Mutations in a minibinder against dTTP/UTP pyrophosphatase

An arginine on a helix of the target, a gammaproteobacterial dTTP/UTP pyrophosphatase, sets a positive charge beside a strand rich in nonpolar residues. A 78-residue minibinder is modelled against this site. Structures and outcomes alike are computed rather than measured, so every statement about binding is a prediction.

Target sequence: MDQLITLASRSPRRKELLELIGIKYHSIMVVVDETPDPNEGAEMYVLRMALEKARRGYAVAEGGAPALGADTAVVLDDQILGKPKDKTHARDMLLSLSGHTHRVVTGVALADDREATRLSVSHVTLRTITEEEVERYWASGEPADKAGAYAIQGLGGVFVEHLEGSYTGVMGLPLYETTLLFDEFALPWREGWSG

Starting binder sequence: PPSGLPITVKTDKAGWLDLRFGGVQVAIQPTASMTEDDFIEILEDLIGEEPHFEEIKEAALRGFRRWKRENRRRAAQQ

Backbone model:
Amino acid sequence: MDQLITLASRSPRRKELLELIGIKYHSIMVVVDETPDPNEGAEMYVLRMALEKARRGYAVAEGGAPALGADTAVVLDDQILGKPKDKTHARDMLLSLSGHTHRVVTGVALADDREATRLSVSHVTLRTITEEEVERYWASGEPADKAGAYAIQGLGGVFVEHLEGSYTGVMGLPLYETTLLFDEFALPWREGWSG
Amino acid sequence: PPSGLPITVKTDKAGWLDLRFGGVQVAIQPTASMTEDDFIEILEDLIGEEPHFEEIKEAALRGFRRWKRENRRRAAQQ
Repeated sequence: MDQLITLASRSPRRKELLELIGIKYHSIMVVVDETPDPNEGAEMYVLRMALEKARRGYAVAEGGAPALGADTAVVLDDQILGKPKDKTHARDMLLSLSGHTHRVVTGVALADDREATRLSVSHVTLRTITEEEVERYWASGEPADKAGAYAIQGLGGVFVEHLEGSYTGVMGLPLYETTLLFDEFALPWREGWSG
Repeated sequence: PPSGLPITVKTDKAGWLDLRFGGVQVAIQPTASMTEDDFIEILEDLIGEEPHFEEIKEAALRGFRRWKRENRRRAAQQ
């Protein structure tokens, strides 16, 4: 009843980020077909995925609040790196990112009878990561459900040499762009600050 | 207890499975190529640690099987 939005995501980090800025929400887990369209670049892909999640979240939620969707892709040399399938795949991903700069693109979407999207693009440089570090990092469990096999907020933060862009965007929910969407929908999102 | 846990699984007109239990809601878009093992893997990833997971999984599988039958029937008519 008092929720500002429906969050169409299972991501603990997206929940944490909304809670950090005082947003009341109810979450719904939405599973969409994640197959990229032909000729679809990473930016268009995450925008489309975010919008599909938001639309579906709104369609199935009760209460009439707008739904927020998000999608994050790690992009190296114009290829999207998904979540690792297993240890070997995670190792290959981490070693490919090692010593290079990659992009992290996050699309966010808000939907009710209206729809709007915003995009966050960040550039992340990882230092050289040794094979032993990759082995121990996988053993920690942290990379298993992360695009690109690392998390900037966690243990993986020790690999990040430089970030240009949005820290929260890299985490999976760019707070600046998200609040622009809230303003566009005229949502009273600042009310959580005064209690 | 399992006998007191309301579990509903419905297929909407757009072909989505809407699974609800204990205040949790999961909306899944099945695909024609998705197997039961694929579907179970998705459920395990999303809600595998839920109390009563096996009961929830069984209910969800019944819904998925209904969806597969409807999808085949729809395809055969075209």

The arginine is target R56, and the strand includes target I28, M29, V30 and V31. The binder's third strand pairs with it through backbone hydrogen bonds from Q25, A27 and Q29, while the binder's first helix lies against target R10, M29 and V31. The starting design is the initial running best.

Round 1 tests W16→Y in the binder's second strand. The computed binding is much weaker. The tryptophan rests against target V30, V31, V32 and R56. Tyrosine offers a smaller ring with a polar hydroxyl, which may suit this largely nonpolar patch poorly, but the variant yields no reliable placement from which to read new contacts.

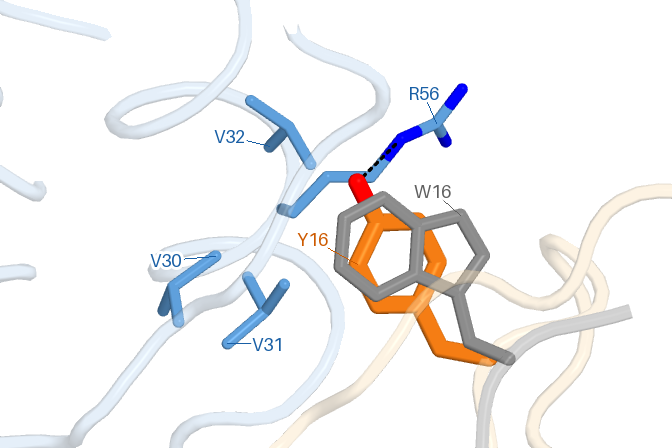
W16→Y beside target V30, V31, V32 and R56, with the old side chain in gray, the new one in orange and target residues in blue. These views use one predicted model apiece and draw its polar contacts as dashes; the text follows the consensus of the predictions, so the two can differ.

In round 2, Q25→N in the third strand probably leaves binding about unchanged. The shorter amide still touches target I28 and keeps the backbone pairing with M29, but loses the hydrogen bond to the V60 backbone. Elsewhere, binder D18 gains a salt bridge with target R56 and binder I42 leaves target V31. These changes may roughly cancel, and Q25 is retained.

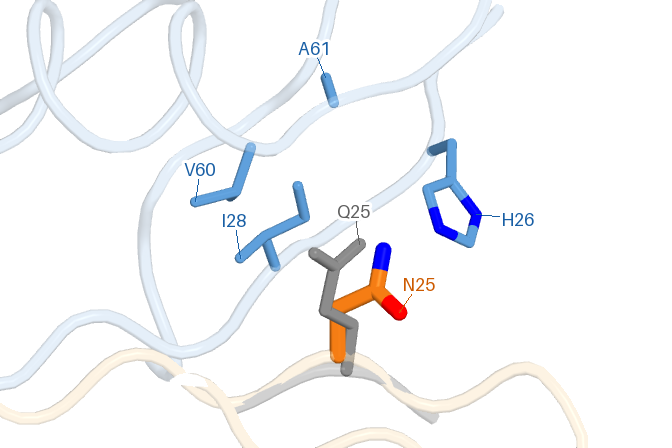
Q25→N with target H26, I28, V60 and A61.

Round 3 introduces V26→Y, which likely makes the binder much looser than the running best. The valine, also in the third strand, sits against target M29. No dependable pose emerges for tyrosine, so it is only an inference that a large ring crowds a space suited to a compact side chain.

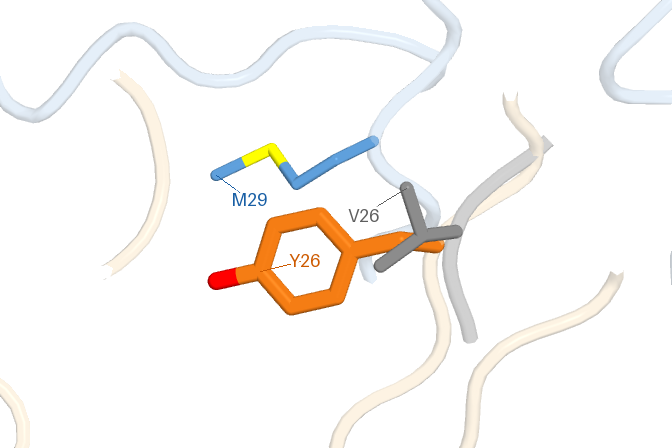
V26→Y next to target M29.

In round 4, the predicted effect of L46→P is that binding gets far weaker. From the first helix, the leucine contacts target R10, M29 and V31, whereas proline only grazes R10 and M29. Binder D45 loses its backbone hydrogen bond to R10 and binder I47 leaves M29, although binder A27 gains contact with target V60. Proline is short and lacks a backbone NH, so it probably both removes packing and distorts the helix.

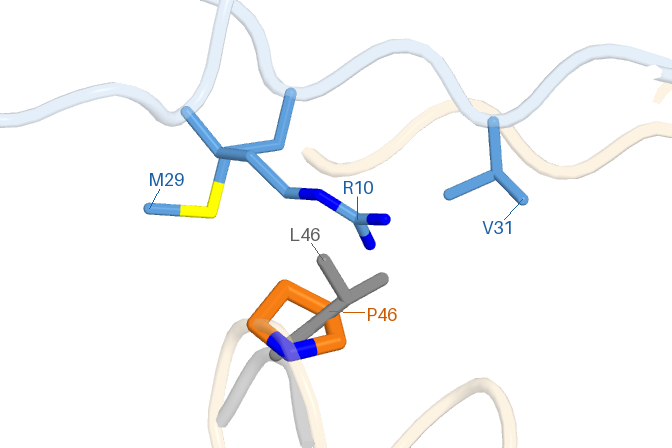
L46→P with target R10, M29 and V31.

With K13→P in round 5, binding is expected to increase. Neither residue at this loop position holds a steady contact with the target, so contacts do not explain the gain. Proline restricts the backbone and might stiffen the loop between the first two strands. The K13→P variant becomes the running best.

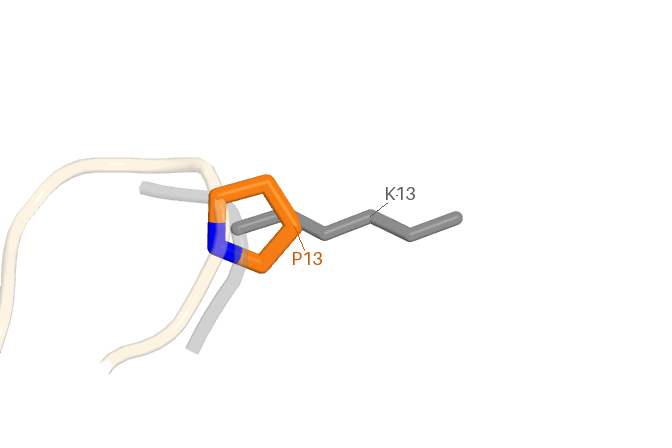
K13→P, with no target residue near enough to be drawn.

Round 6 tests P6→K, for which the computed binding is essentially unaltered. This loop position makes no lasting contact with the target as either proline or lysine, consistent with its tolerance of a very different side chain. The mutation is not carried forward.

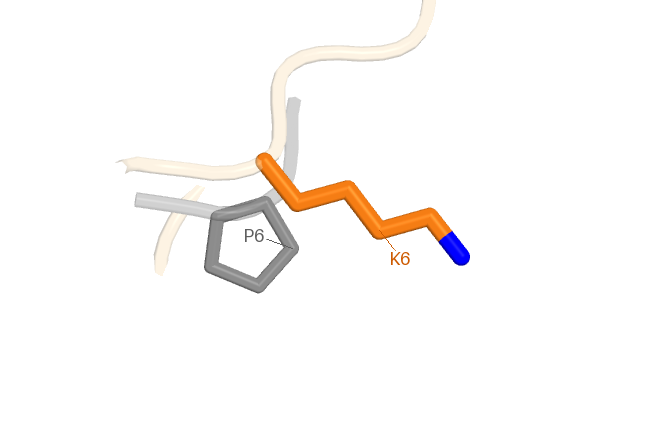
P6→K, with no target residue within drawing range.

For the A27→R variant of round 7, binding probably deteriorates sharply. The alanine lies in the middle of the paired strand, where its backbone hydrogen-bonds to target M29 and V31. The arginine variant cannot be placed with confidence. A long side chain may not fit here, and its positive charge would also lie near target R56.

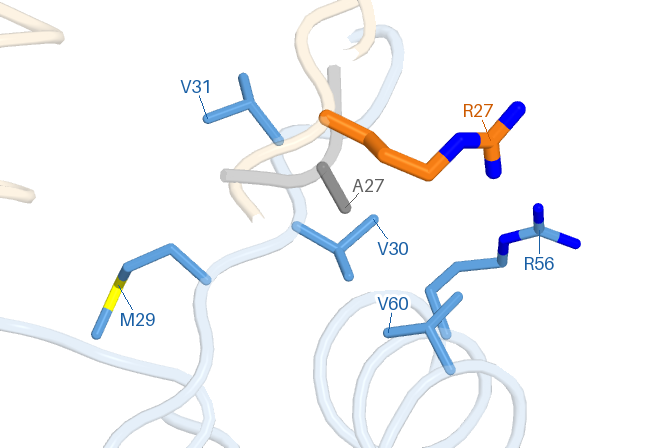
A27→R among target M29, V30, V31, R56 and V60.

In round 8, A27→L likely makes the binder looser. Leucine preserves the backbone pairing and presses against target I28, V30, R56 and V60, but binder R20 and Q25 both lose their hydrogen bonds to the V60 backbone. The added bulk may push the binder's sheet away from the target helix. With both larger residues faring worse, position 27 appears to favor a small side chain, and alanine stays.

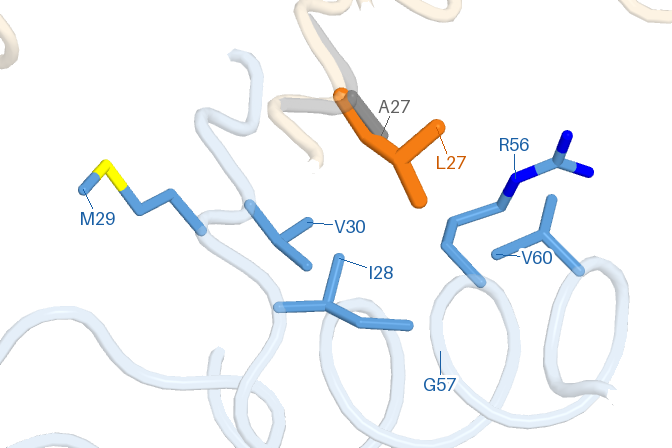
A27→L among target I28, M29, V30, R56, G57 and V60.

The predicted effect of D12→N, in round 9, is a large loss of binding. The aspartate, in the first strand, forms a salt bridge with target R56, while the neutral asparagine merely brushes V60. Binder W16 also loses target V32, binder Q29 loses its hydrogen bond to the target D33 backbone, and binder A27 picks up V60. The two side chains are nearly the same shape, which suggests that the charge helps position this version of the binder.

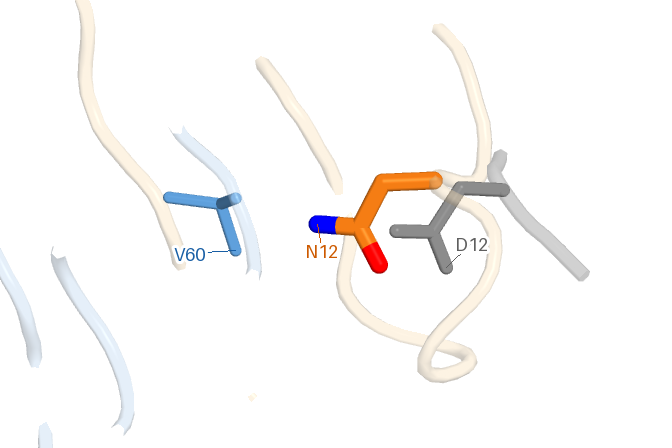
D12→N near target V60, with the old binder laid onto the new pose.

With I28→A in the binder's third strand, in round 10, binding is expected to decrease. Alanine still touches target V31, as isoleucine does, but with less nonpolar surface. Binder L46 loses target M29 and binder R20 loses its hydrogen bond to V60, while binder A27 gains contact with V60. The isoleucine may therefore support the surrounding packing as well as covering V31.

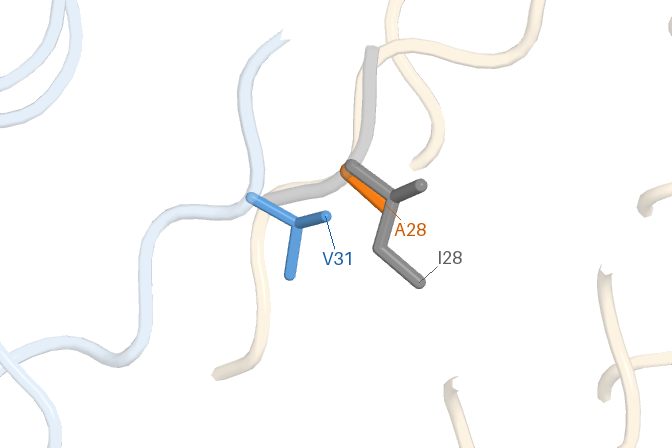
I28→A against target V31.

Round 11 returns to W16→Y, now in the presence of P13, and the computed binding is weaker than for the running best. This time a pose is available. Tyrosine gives up the tryptophan's contacts with target V30, V31 and V32, keeps R56 and adds V60, which binder A27 also reaches. Its rigid, hydroxyl-tipped ring may be an awkward fit against the target helix.

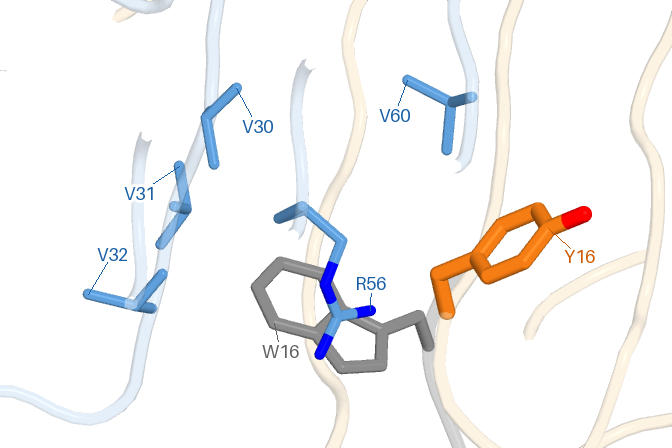
W16→Y with target V30, V31, V32, R56 and V60.

For the L46→M variant of round 12, binding probably declines. Methionine touches the same target residues as leucine, R10, M29 and V31, so the contacts do not account for the difference. An unbranched, more flexible chain may fill this space less snugly. Leucine is kept.

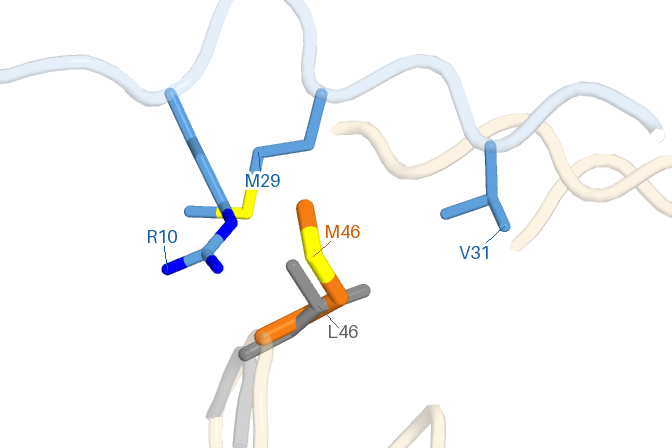
L46→M with target R10, M29 and V31.

In round 13, P30→M likely makes the binder tighter. The position lies in the loop after the third strand, and neither residue touches the target steadily. The only contact change is that binder Q29 loses its hydrogen bond to the target D33 backbone, which does not explain a gain. Removing proline might let the end of the strand settle more favorably. M30 joins P13 in the running best.

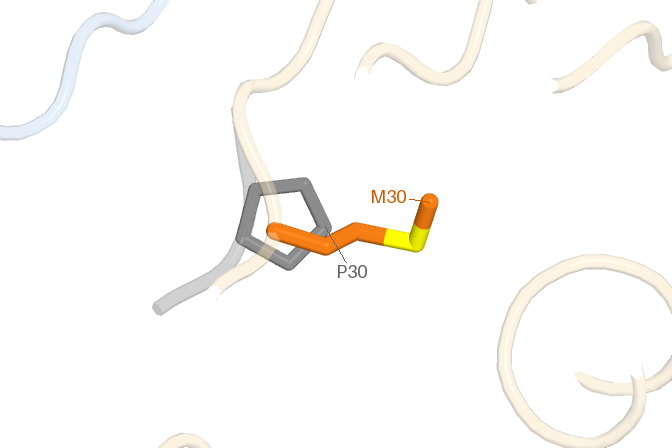
P30→M, with no target residue close enough to be shown.

The predicted effect of W16→D, in round 14, is that binding gets much weaker. Aspartate contacts target R56 and forms a salt bridge with it, but binder D12 loses its own bridge to that arginine, and the tryptophan's packing on target V30, V31 and V32 disappears. Binder A27 shifts from R56 to V60. One ion pair thus replaces another at the cost of nonpolar cover, probably a poor exchange beside a patch of valines.

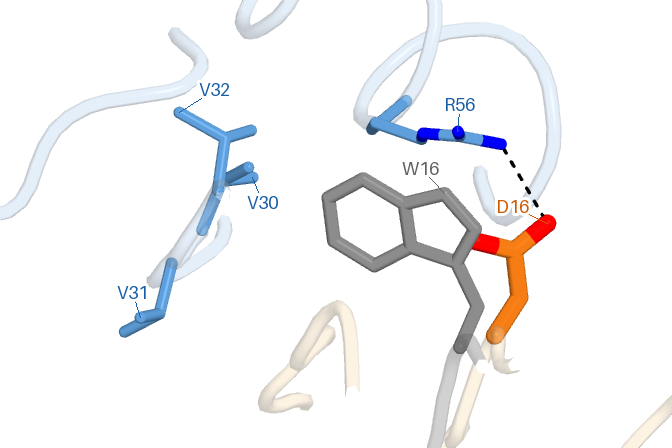
W16→D with target V30, V31, V32 and R56.

With I42→R in round 15, binding is expected to fall steeply. Both side chains reach target V31 from the first helix, so the contacts alone do not explain the drop. Valine offers nothing to pair with a charge, and partly burying an arginine beside it is probably costly.

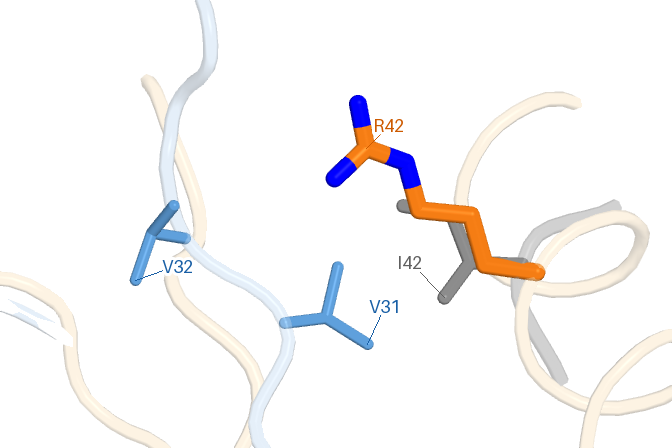
I42→R near target V31 and V32.

Round 16 tests V26→F, and the computed binding is far weaker. Phenylalanine keeps the valine's contact with target M29 and extends to R10, while binder A27 gains target V30. However, binder D45 loses both its salt bridge and its backbone hydrogen bond with R10, and binder I42 leaves target V31. The ring appears to displace the binder's helix from the target. Since tyrosine also fares badly here, bulk is a likelier cause than the hydroxyl.

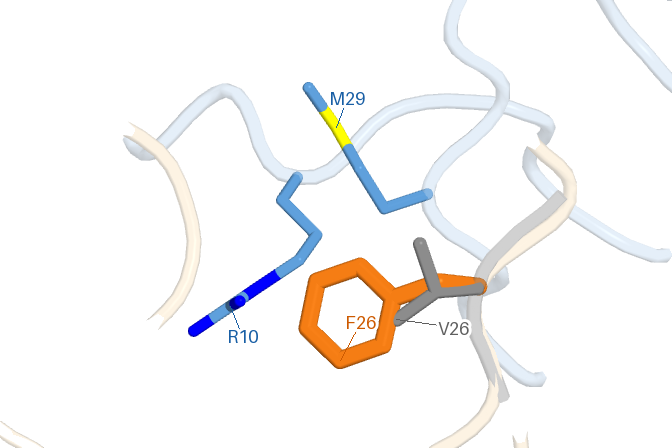
V26→F with target R10 and M29.

For the W16→L variant of round 17, binding probably improves. Leucine gives up target V30, V31 and V32 and lies against R56 and V60. Binder A27 moves from R56 to V60, binder Q25 stops packing against V60, and binder Q29 gains a hydrogen bond to R56 as the D12 salt bridge is lost. Tyrosine reaches the same target residues yet brings no such gain, so the advantage may lie in leucine's compact, wholly nonpolar shape. The D12 bridge appears dispensable in this arrangement, perhaps because Q29 now engages the arginine. L16 is carried forward.

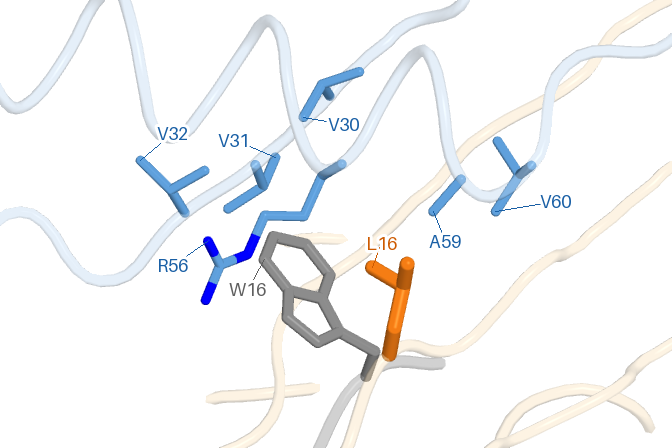
W16→L with target V30, V31, V32, R56, A59 and V60.

The best design overall combines K13→P, P30→M and W16→L. It has a confidently modelled interface and is predicted to bind far better than the starting design.

Final binder sequence: PPSGLPITVKTDPAGLLDLRFGGVQVAIQMTASMTEDDFIEILEDLIGEEPHFEEIKEAALRGFRRWKRENRRRAAQQ

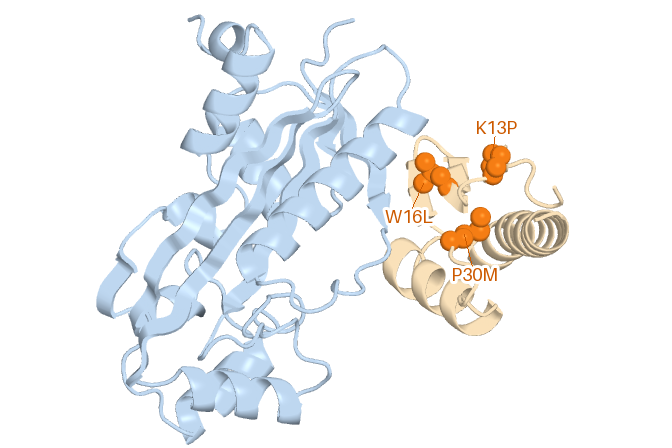
The whole final complex, with the target in pale blue, the binder in pale orange and the side chains that differ from the start as orange spheres.

The predictions favor a binder that pairs its backbone with target M29 and V31 through positions 25, 27 and 29, with a small residue at 27. They favor branched nonpolar side chains around that pairing: V26 on target M29, I28 and I42 on target V31, and L46 across target R10, M29 and V31. At position 16, leucine against target R56 and V60 is preferred to tryptophan, and tryptophan to tyrosine or aspartate.

Polar contacts border this core, with binder D45 engaging target R10 and binder R20 engaging target E62 and the V60 backbone. Target R56 appears to benefit from a polar partner, D12 in the tryptophan designs and Q29 in the final one. Away from direct contact, the models prefer proline at 13 and methionine at 30. They disfavor aromatic rings at 26, bulk at 27, truncation at 28, a charge at 16 or 42, and proline or methionine at 46, and they give no assurance that extra contacts make a better design.